The target was a metallo-beta-lactamase domain-containing protein from Acetobacteraceae.

Target sequence: MHVNYPDMQLRIVPVTPFRQNCSVLWNEKTRKAVIVDAGGDANVLLDFLKKNILEVEAILLTHGHLDHAGGVAALCRGLENTQVTRPDVIGPNIHDQFLLQSIVEQARHFGLSDLENADVDRFTQDGESLNYLGCTFRVVHVPGHTPGHVVFVDEKARFAFGGDVLFRGTIGRTDFAYGNSQQLIQGIKEKLLPLGDDIVIVPGHGGLTTLGAERASNPFLQR

Starting nanobody, numbered sequentially along the chain: QVQLQESGGGLVQAGGSLRLSCAASGRLSENLIVGWYRQAPGKEREFVATILLINHLLYADSVKGRFTISRDNAKNTVYLQMNSLKPEDTAVYYCAANEIVRLGPTEVTESDYAYWGQGTQVTVSS

Modelled complex:
Amino acid sequence: MHVNYPDMQLRIVPVTPFRQNCSVLWNEKTRKAVIVDAGGDANVLLDFLKKNILEVEAILLTHGHLDHAGGVAALCRGLENTQVTRPDVIGPNIHDQFLLQSIVEQARHFGLSDLENADVDRFTQDGESLNYLGCTFRVVHVPGHTPGHVVFVDEKARFAFGGDVLFRGTIGRTDFAYGNSQQLIQGIKEKLLPLGDDIVIVPGHGGLTTLGAERASNPFLQR
Amino acid sequence: QVQLQESGGGLVQAGGSLRLSCAASGRLSENLIVGWYRQAPGKEREFVATILLINHLLYADSVKGRFTISRDNAKNTVYLQMNSLKPEDTAVYYCAANEIVRLGPTEVTESDYAYWGQGTQVTVSS
């Protein structure tokens, strides 16, 4: 991986039975961290944070599905016991509010009982910049998997937290009532691919990829 | 706790082939970095090959074109296919891995691997 981001470390923690890639990004000198898509298994996340002496500045949410936001409430309660400053809970776009408010119902359909509805401090808008860890993350609204799906892009460091927009060899499913496959594909082509072939995508599931690899060979992007 | 278990070592004639396997136990991210190192008698441990994130592959110059590193995520296993073996390839081969990745511009070093296997002996007879 060729990411130019000194002093930064990444751990991807698979959470929930869906094996969602919860990302913990931190500065190794300051020990301050951002968590992306704290979808569940808060005890696992809290143990990792304690062992590595990490202080969470923010929790960023790409979209409102249960396995991406369902652990936020429990994580925040656990952090009240271990750090003075409460993390900001940021995102996704407001059009996913209905999903954040229905995580318990989503979980019931899968027989899961330990996920909770998520409250956020602020929704994000397309084109907005977020500043955490000395990083600038540009928010890119890419709906279609969910209506409020966002991608957090560090354009200088050349990486992005893509959630369930783009995967190695495929795209996010769009067969939900609120899904739209044409919208998702168009958003990837118009908003993400122009950012450059070298951009590394940290997806919500599976292995990391690049915009260039997916542009070249992703079947959903060829037509 | 990650445990790494190498297999596939042994004795082979020069020009032959071996395939080493590194199986990881425990619940691992599909996104860990994994590499192979080797140590010949009386020498320092040296880099052989690694798979970085996004399947970026690196090889030592001494093995480039002869060795191939690969990963089977379904089996949680990394392989080192060693072809055209030479007596100079005789060493104990170690598998190494880490779940924490530096995002800086630095090259990967031994300190970037948190987990190491016990090693497997490869002996290439002339």

All structures and binding outcomes described here were computed, and none was measured.

Ser29Asn and Ile54Trp left the nanobody a roughly equal binder in the prediction, so the starting design remained the running best. In CDR2, Ile54 had rested against the target's Met1, Val200, Leu208 and Thr209, whereas tryptophan only grazed Leu208. Position 29, in CDR1, stayed peripheral. Elsewhere, the binder lost backbone hydrogen bonds, but its Glu30 reached the target's Gly207 and its Leu103 reached Phe159, perhaps compensating.

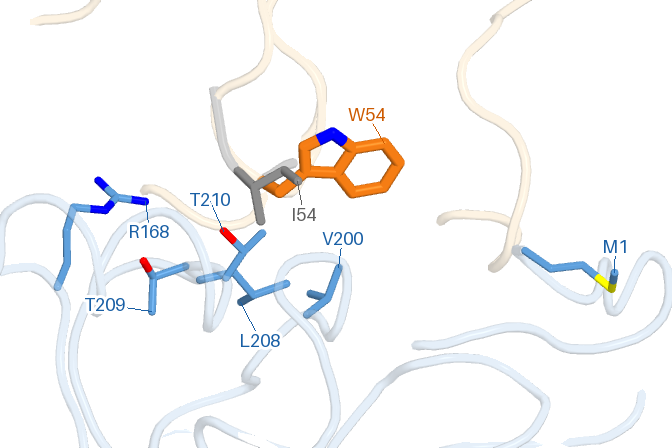
Ile54Trp, with the old side chain gray, the new one orange and target residues, including Val200, Leu208 and Thr209, blue. Dashes in these pictures mark polar contacts in a single prediction; some don't hold up in repeat predictions, and the text doesn't count them.

Predicted binding with Val34Leu and Ile54Val improved greatly, and this design became the running best. Val54 gave up the target's Met1 but kept Val200, Leu208 and Thr209, suggesting that a small branched side chain sufficed for this largely nonpolar patch. Position 34, in CDR1, had no stable target contact before or after. The binder's Leu103 again reached Phe159, but the contacts did not explain so large a gain, and neither mutation could be credited alone.

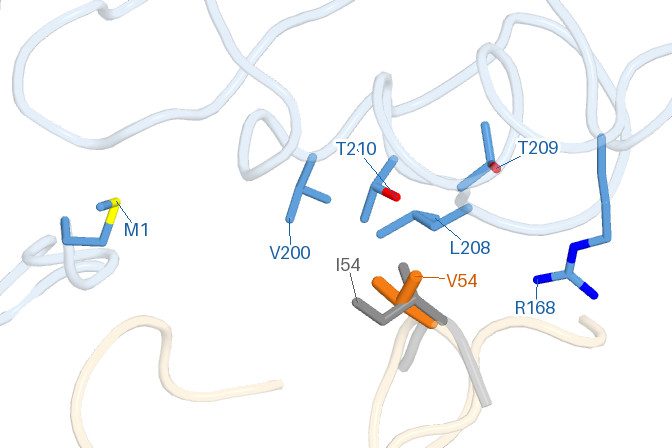
Ile54Val beside the target's Met1, Val200, Leu208 and Thr209.

Against the target, the design with Ser29Arg, Asn31Tyr and Leu103Arg was predicted to perform far worse than the running best. No reliable pose emerged, so only the old contacts offered clues. Asn31, in CDR1, had hydrogen-bonded to the backbone of the target's Gly206 and Leu208. Leu103, in CDR3, had nestled among the target's Tyr5, Met8, Leu10 and Phe159, a hydrophobic pocket where burying a charge would probably be costly.

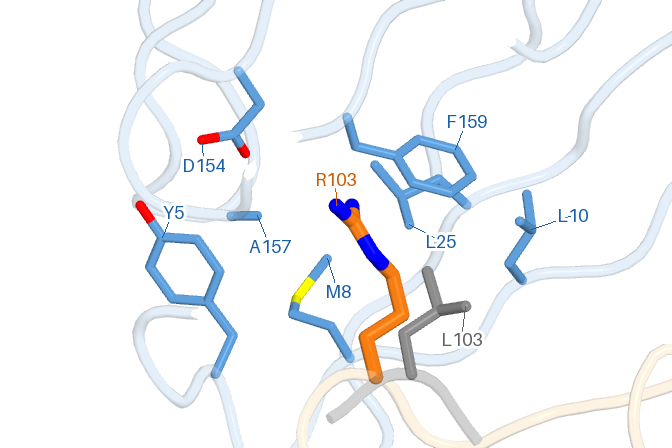
Leu103Arg with the target's Tyr5, Met8, Leu10 and Phe159.

Ser29Tyr and Gly104Leu made the nanobody a weaker predicted binder. Both original residues had only brushed the target. Tyr29 now lay against the target's Pro14 and Arg19, and Leu104, in CDR3, against Ala157. However, the neighbouring Leu103 lost its packing with the target's Tyr5, so the added contacts may have displaced a more useful one.

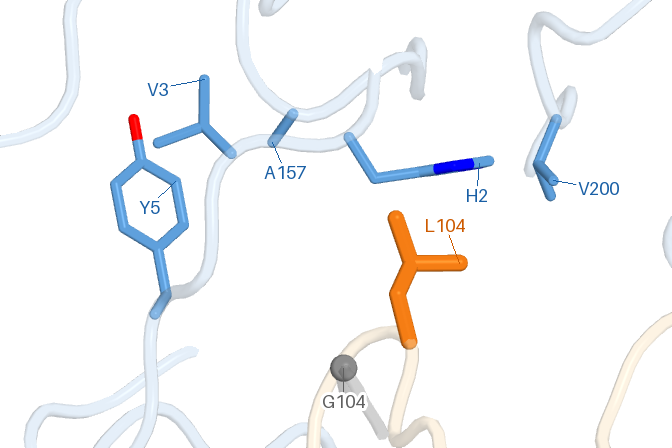
Gly104Leu near the target's Val3, Tyr5 and Ala157.

Modelled binding with Leu28Phe, Ile100Asn and Leu103Ile worsened sharply. In CDR3, Ile100 had packed against the target's Gln9, Arg11, Trp26 and Phe48. Asparagine hydrogen-bonded to Arg11 but packed only against Trp26, plausibly a poor exchange for nonpolar burial. Ile103 traded the target's Tyr5 for Leu25, Phe28 found no stable partner, and the binder's Asn31 lost its bond to Gly206.

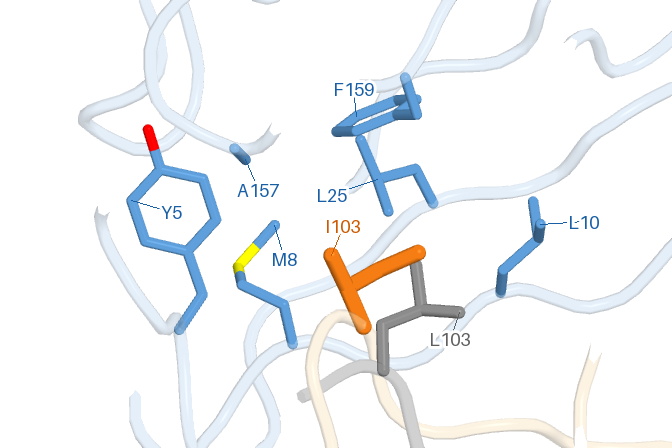
Leu103Ile among the target's Tyr5, Met8, Leu10, Leu25 and Phe159.

The design carrying Val101Ala, Leu103Tyr and Gly104Tyr performed far worse than the running best in the prediction, and could not be placed reliably on the target. Val101 and Leu103 had made backbone hydrogen bonds with the target's Leu10 and Met8, respectively. Such bonds need a precisely positioned loop, which adjacent bulky tyrosines may have disturbed.

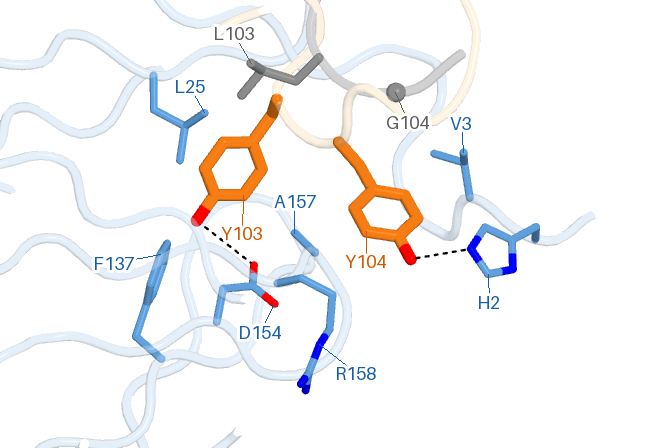
Leu103Tyr and Gly104Tyr with the target's Val3, Leu25, Phe137 and Ala157.

Leu28Trp, Ser29Leu and Asn55Lys produced what was expected to be a much weaker binder. Trp28 spread over the target's Arg11, Val13 and Pro14, where leucine had merely skimmed Arg19, while positions 29 and 55 lost their faint contacts. More distant packing also disappeared, between the binder's Leu53, Ile100 and Leu103 and the target's Leu208, Phe48 and Tyr5, respectively. Those losses probably outweighed the local gain.

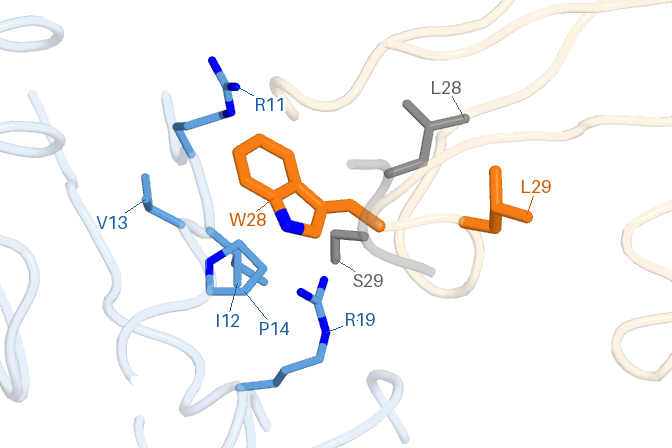
Leu28Trp and Ser29Leu near the target's Arg11, Val13, Pro14 and Arg19.

Computed binding with Leu52Arg, Val54Ile and Gly104Leu fell steeply, and no trustworthy pose was found. Leu52, in CDR2, had made no lasting target contact, so arginine may have disrupted the nanobody's own packing. That was only a guess, since isoleucine also returned to the target-facing position 54, and Gly104Leu had already featured in a setback.

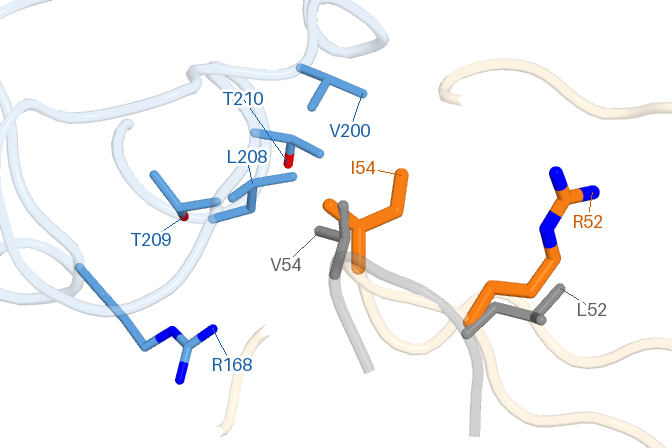
Val54Ile and Leu52Arg with the target's Arg168, Val200 and Leu208.

The Ser29Tyr and His56Arg design was predicted to fall short of the running best. Ser29 had lightly touched the target's Ile12 and Arg19, but tyrosine settled against nothing, and position 56, in CDR2, had no stable contact in either form. The binder's Leu103 again lost its packing with Tyr5, a possible cause.

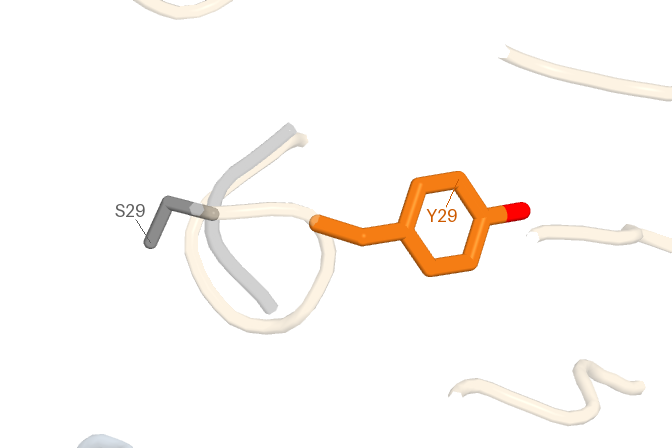
Ser29Tyr, with the old binder laid onto the new pose and no target residue close enough to draw.

Ser29Tyr, Asn31Leu and Gly104Leu left the nanobody a far stronger predicted binder, and all were carried forward into the new running best. The pose shifted, placing Tyr29 against the target's Gly206 and Gly207, where the absence of side chains lets a ring approach the backbone. Leu104 met the target's Tyr5 and Ala157. The binder's Glu30 gained a salt bridge with Arg19, Arg27 packed against that same target residue, and Leu32 picked up the target's Leu10 as Leu103 released it.

This design differed from the earlier Ser29Tyr and Gly104Leu design only by Asn31Leu, so that mutation made the difference in this background. Yet Leu31 had no stable target contact, having surrendered asparagine's hydrogen bonds and its packing with Ile12 and Leu208. Releasing those ties may have let the surrounding residues settle more favorably.

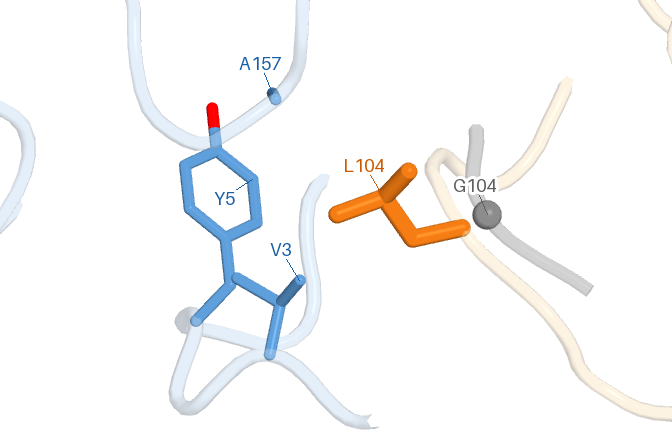
Gly104Leu beside the target's Val3, Tyr5 and Ala157.

Predicted binding with Val101Leu and Leu104Val worsened. Position 101 kept its backbone bond to the target's Leu10, but the shorter Val104 met Pro6 instead of Tyr5 and Ala157. The binder's Leu32 also lost the target's Arg11 and Leu208, and Val54 lost Val200. New contacts from the binder's Leu103 and Pro105 apparently could not compensate.

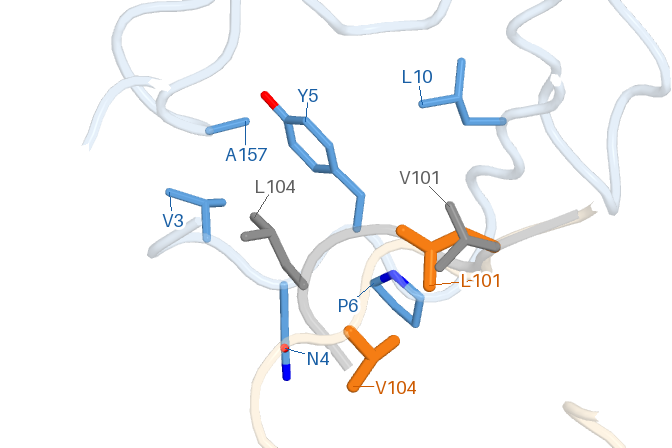
Leu104Val and Val101Leu with the target's Tyr5, Pro6, Leu10 and Ala157.

Against the target, the Leu34Val and His56Phe design was computed to perform worse than the running best. Neither position had a stable target contact before or after, so the effect was presumably indirect. The binder's Tyr29 slid from Gly206 toward the target's Val13 and Pro14, and Arg27 left Arg19. Leu34 may have helped shape CDR1, although His56Phe could equally have been responsible.

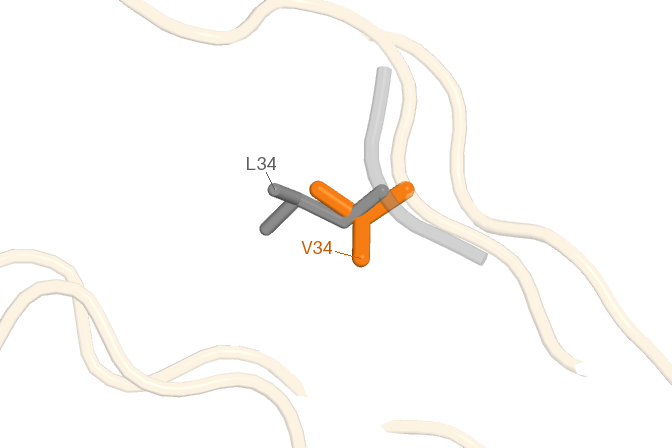
Leu34Val, with no target residue near enough to be shown.

Arg27Glu and Val101Ser gave a much weaker binder in the prediction. Arg27, in CDR1, had sat close to the target's like-charged Arg19, and glutamate turned that pairing into a salt bridge. But the pose shifted, the binder's Glu30 lost its own bridge to Arg19, and Tyr29 left Gly206 and Gly207. The glutamates may have competed for one partner. Ser101 retained the backbone bond to the target's Leu10, though it could still have contributed to the decline.

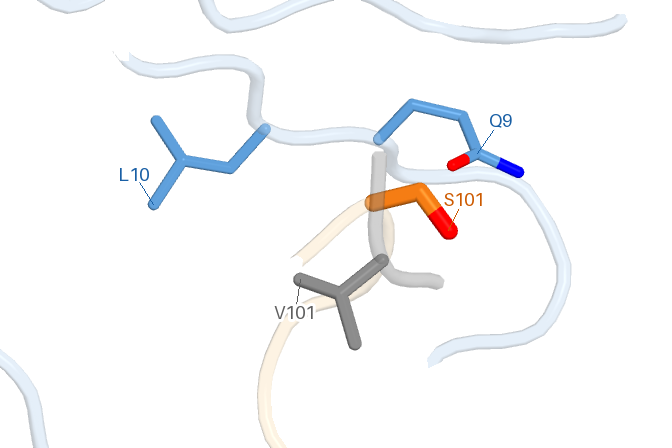
Val101Ser beside the target's Gln9 and Leu10.

Modelled binding with Arg27Lys and Leu53Glu declined. Lys27 kept the positive charge but only grazed the target's Arg19. Leu53, in CDR2, had packed against the target's Leu208, whereas glutamate scarcely reached it or Val200, probably because a carboxylate suits that nonpolar surface poorly. The binder's Val54 also lost Val200.

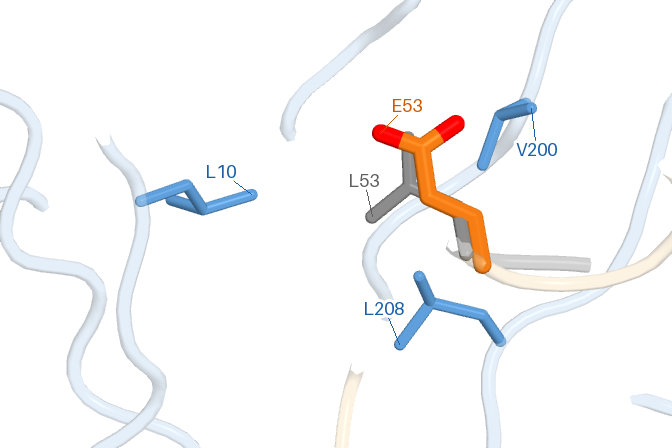
Leu53Glu near the target's Leu10, Val200 and Leu208.

The design with Arg27Asp, Tyr29Thr and Leu103Phe was predicted to do far worse than the running best. Asp27 made only glancing contact with the target's Arg19, and Thr29 kept Gly207 but lost Gly206. Phe103 added the target's Leu10 and Leu25 to leucine's contacts, while neighbouring Leu104 lost Ala157. A fuller pocket did not rescue this combination, though no single mutation could be blamed.

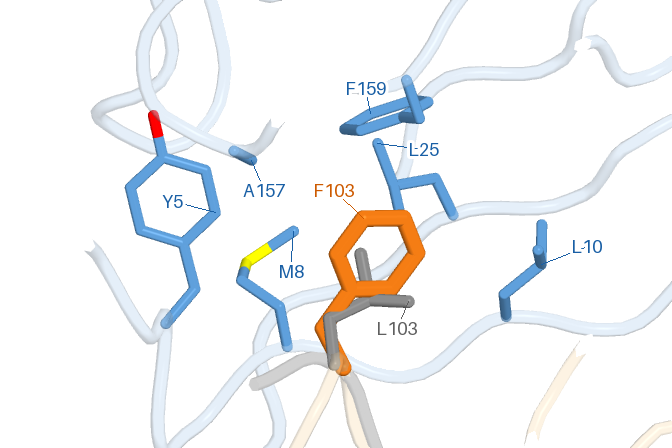
Leu103Phe among the target's Tyr5, Met8, Leu10, Leu25 and Phe159.

The best design overall carried Ser29Tyr, Asn31Leu, Val34Leu, Ile54Val and Gly104Leu. Its interface was modelled with confidence, and it was predicted to bind far better than the starting nanobody.

Final sequence: QVQLQESGGGLVQAGGSLRLSCAASGRLYELLILGWYRQAPGKEREFVATILLVNHLLYADSVKGRFTISRDNAKNTVYLQMNSLKPEDTAVYYCAANEIVRLLPTEVTESDYAYWGQGTQVTVSS

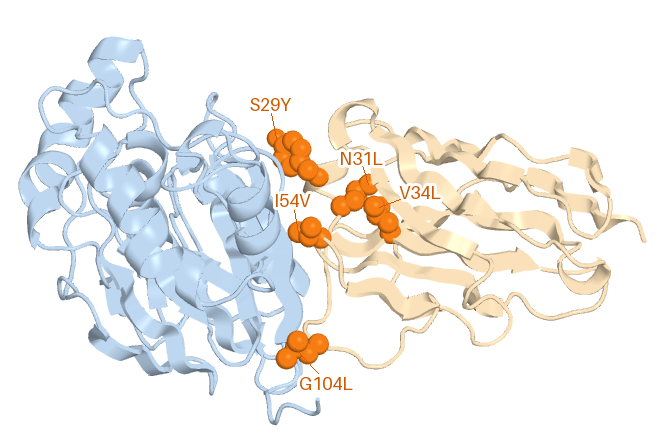
The final complex, with the target pale blue, the binder pale orange and the side chains that differ from the start as orange spheres.

For this target, the predictions favored a CDR3 anchored by backbone hydrogen bonds from positions 101 and 103 to the target's Leu10 and Met8. Around them, aliphatic side chains worked best: Ile100 against the target's Trp26, Leu103 against Tyr5, Met8 and Phe159, and Leu104 against Tyr5 and Ala157. In CDR2, nonpolar Leu53 and compact Val54 covered the target's Leu208 patch. Acidic Glu30 and Glu99 paired with the target's Arg19 and Arg11. In CDR1, the predictions favored Leu32 against the target's Leu10, Ile12 and Leu208, with leucine also at 34. Aromatic Tyr29 over the target's glycines, like Leu104, paid off only alongside Leu31.

The predictions disfavored designs that put charge at binder positions 53 or 103, a polar residue at 100, an acid at 27 or aromatic bulk at 28, 103 or 104, although each of those mutations was tried only in company with others.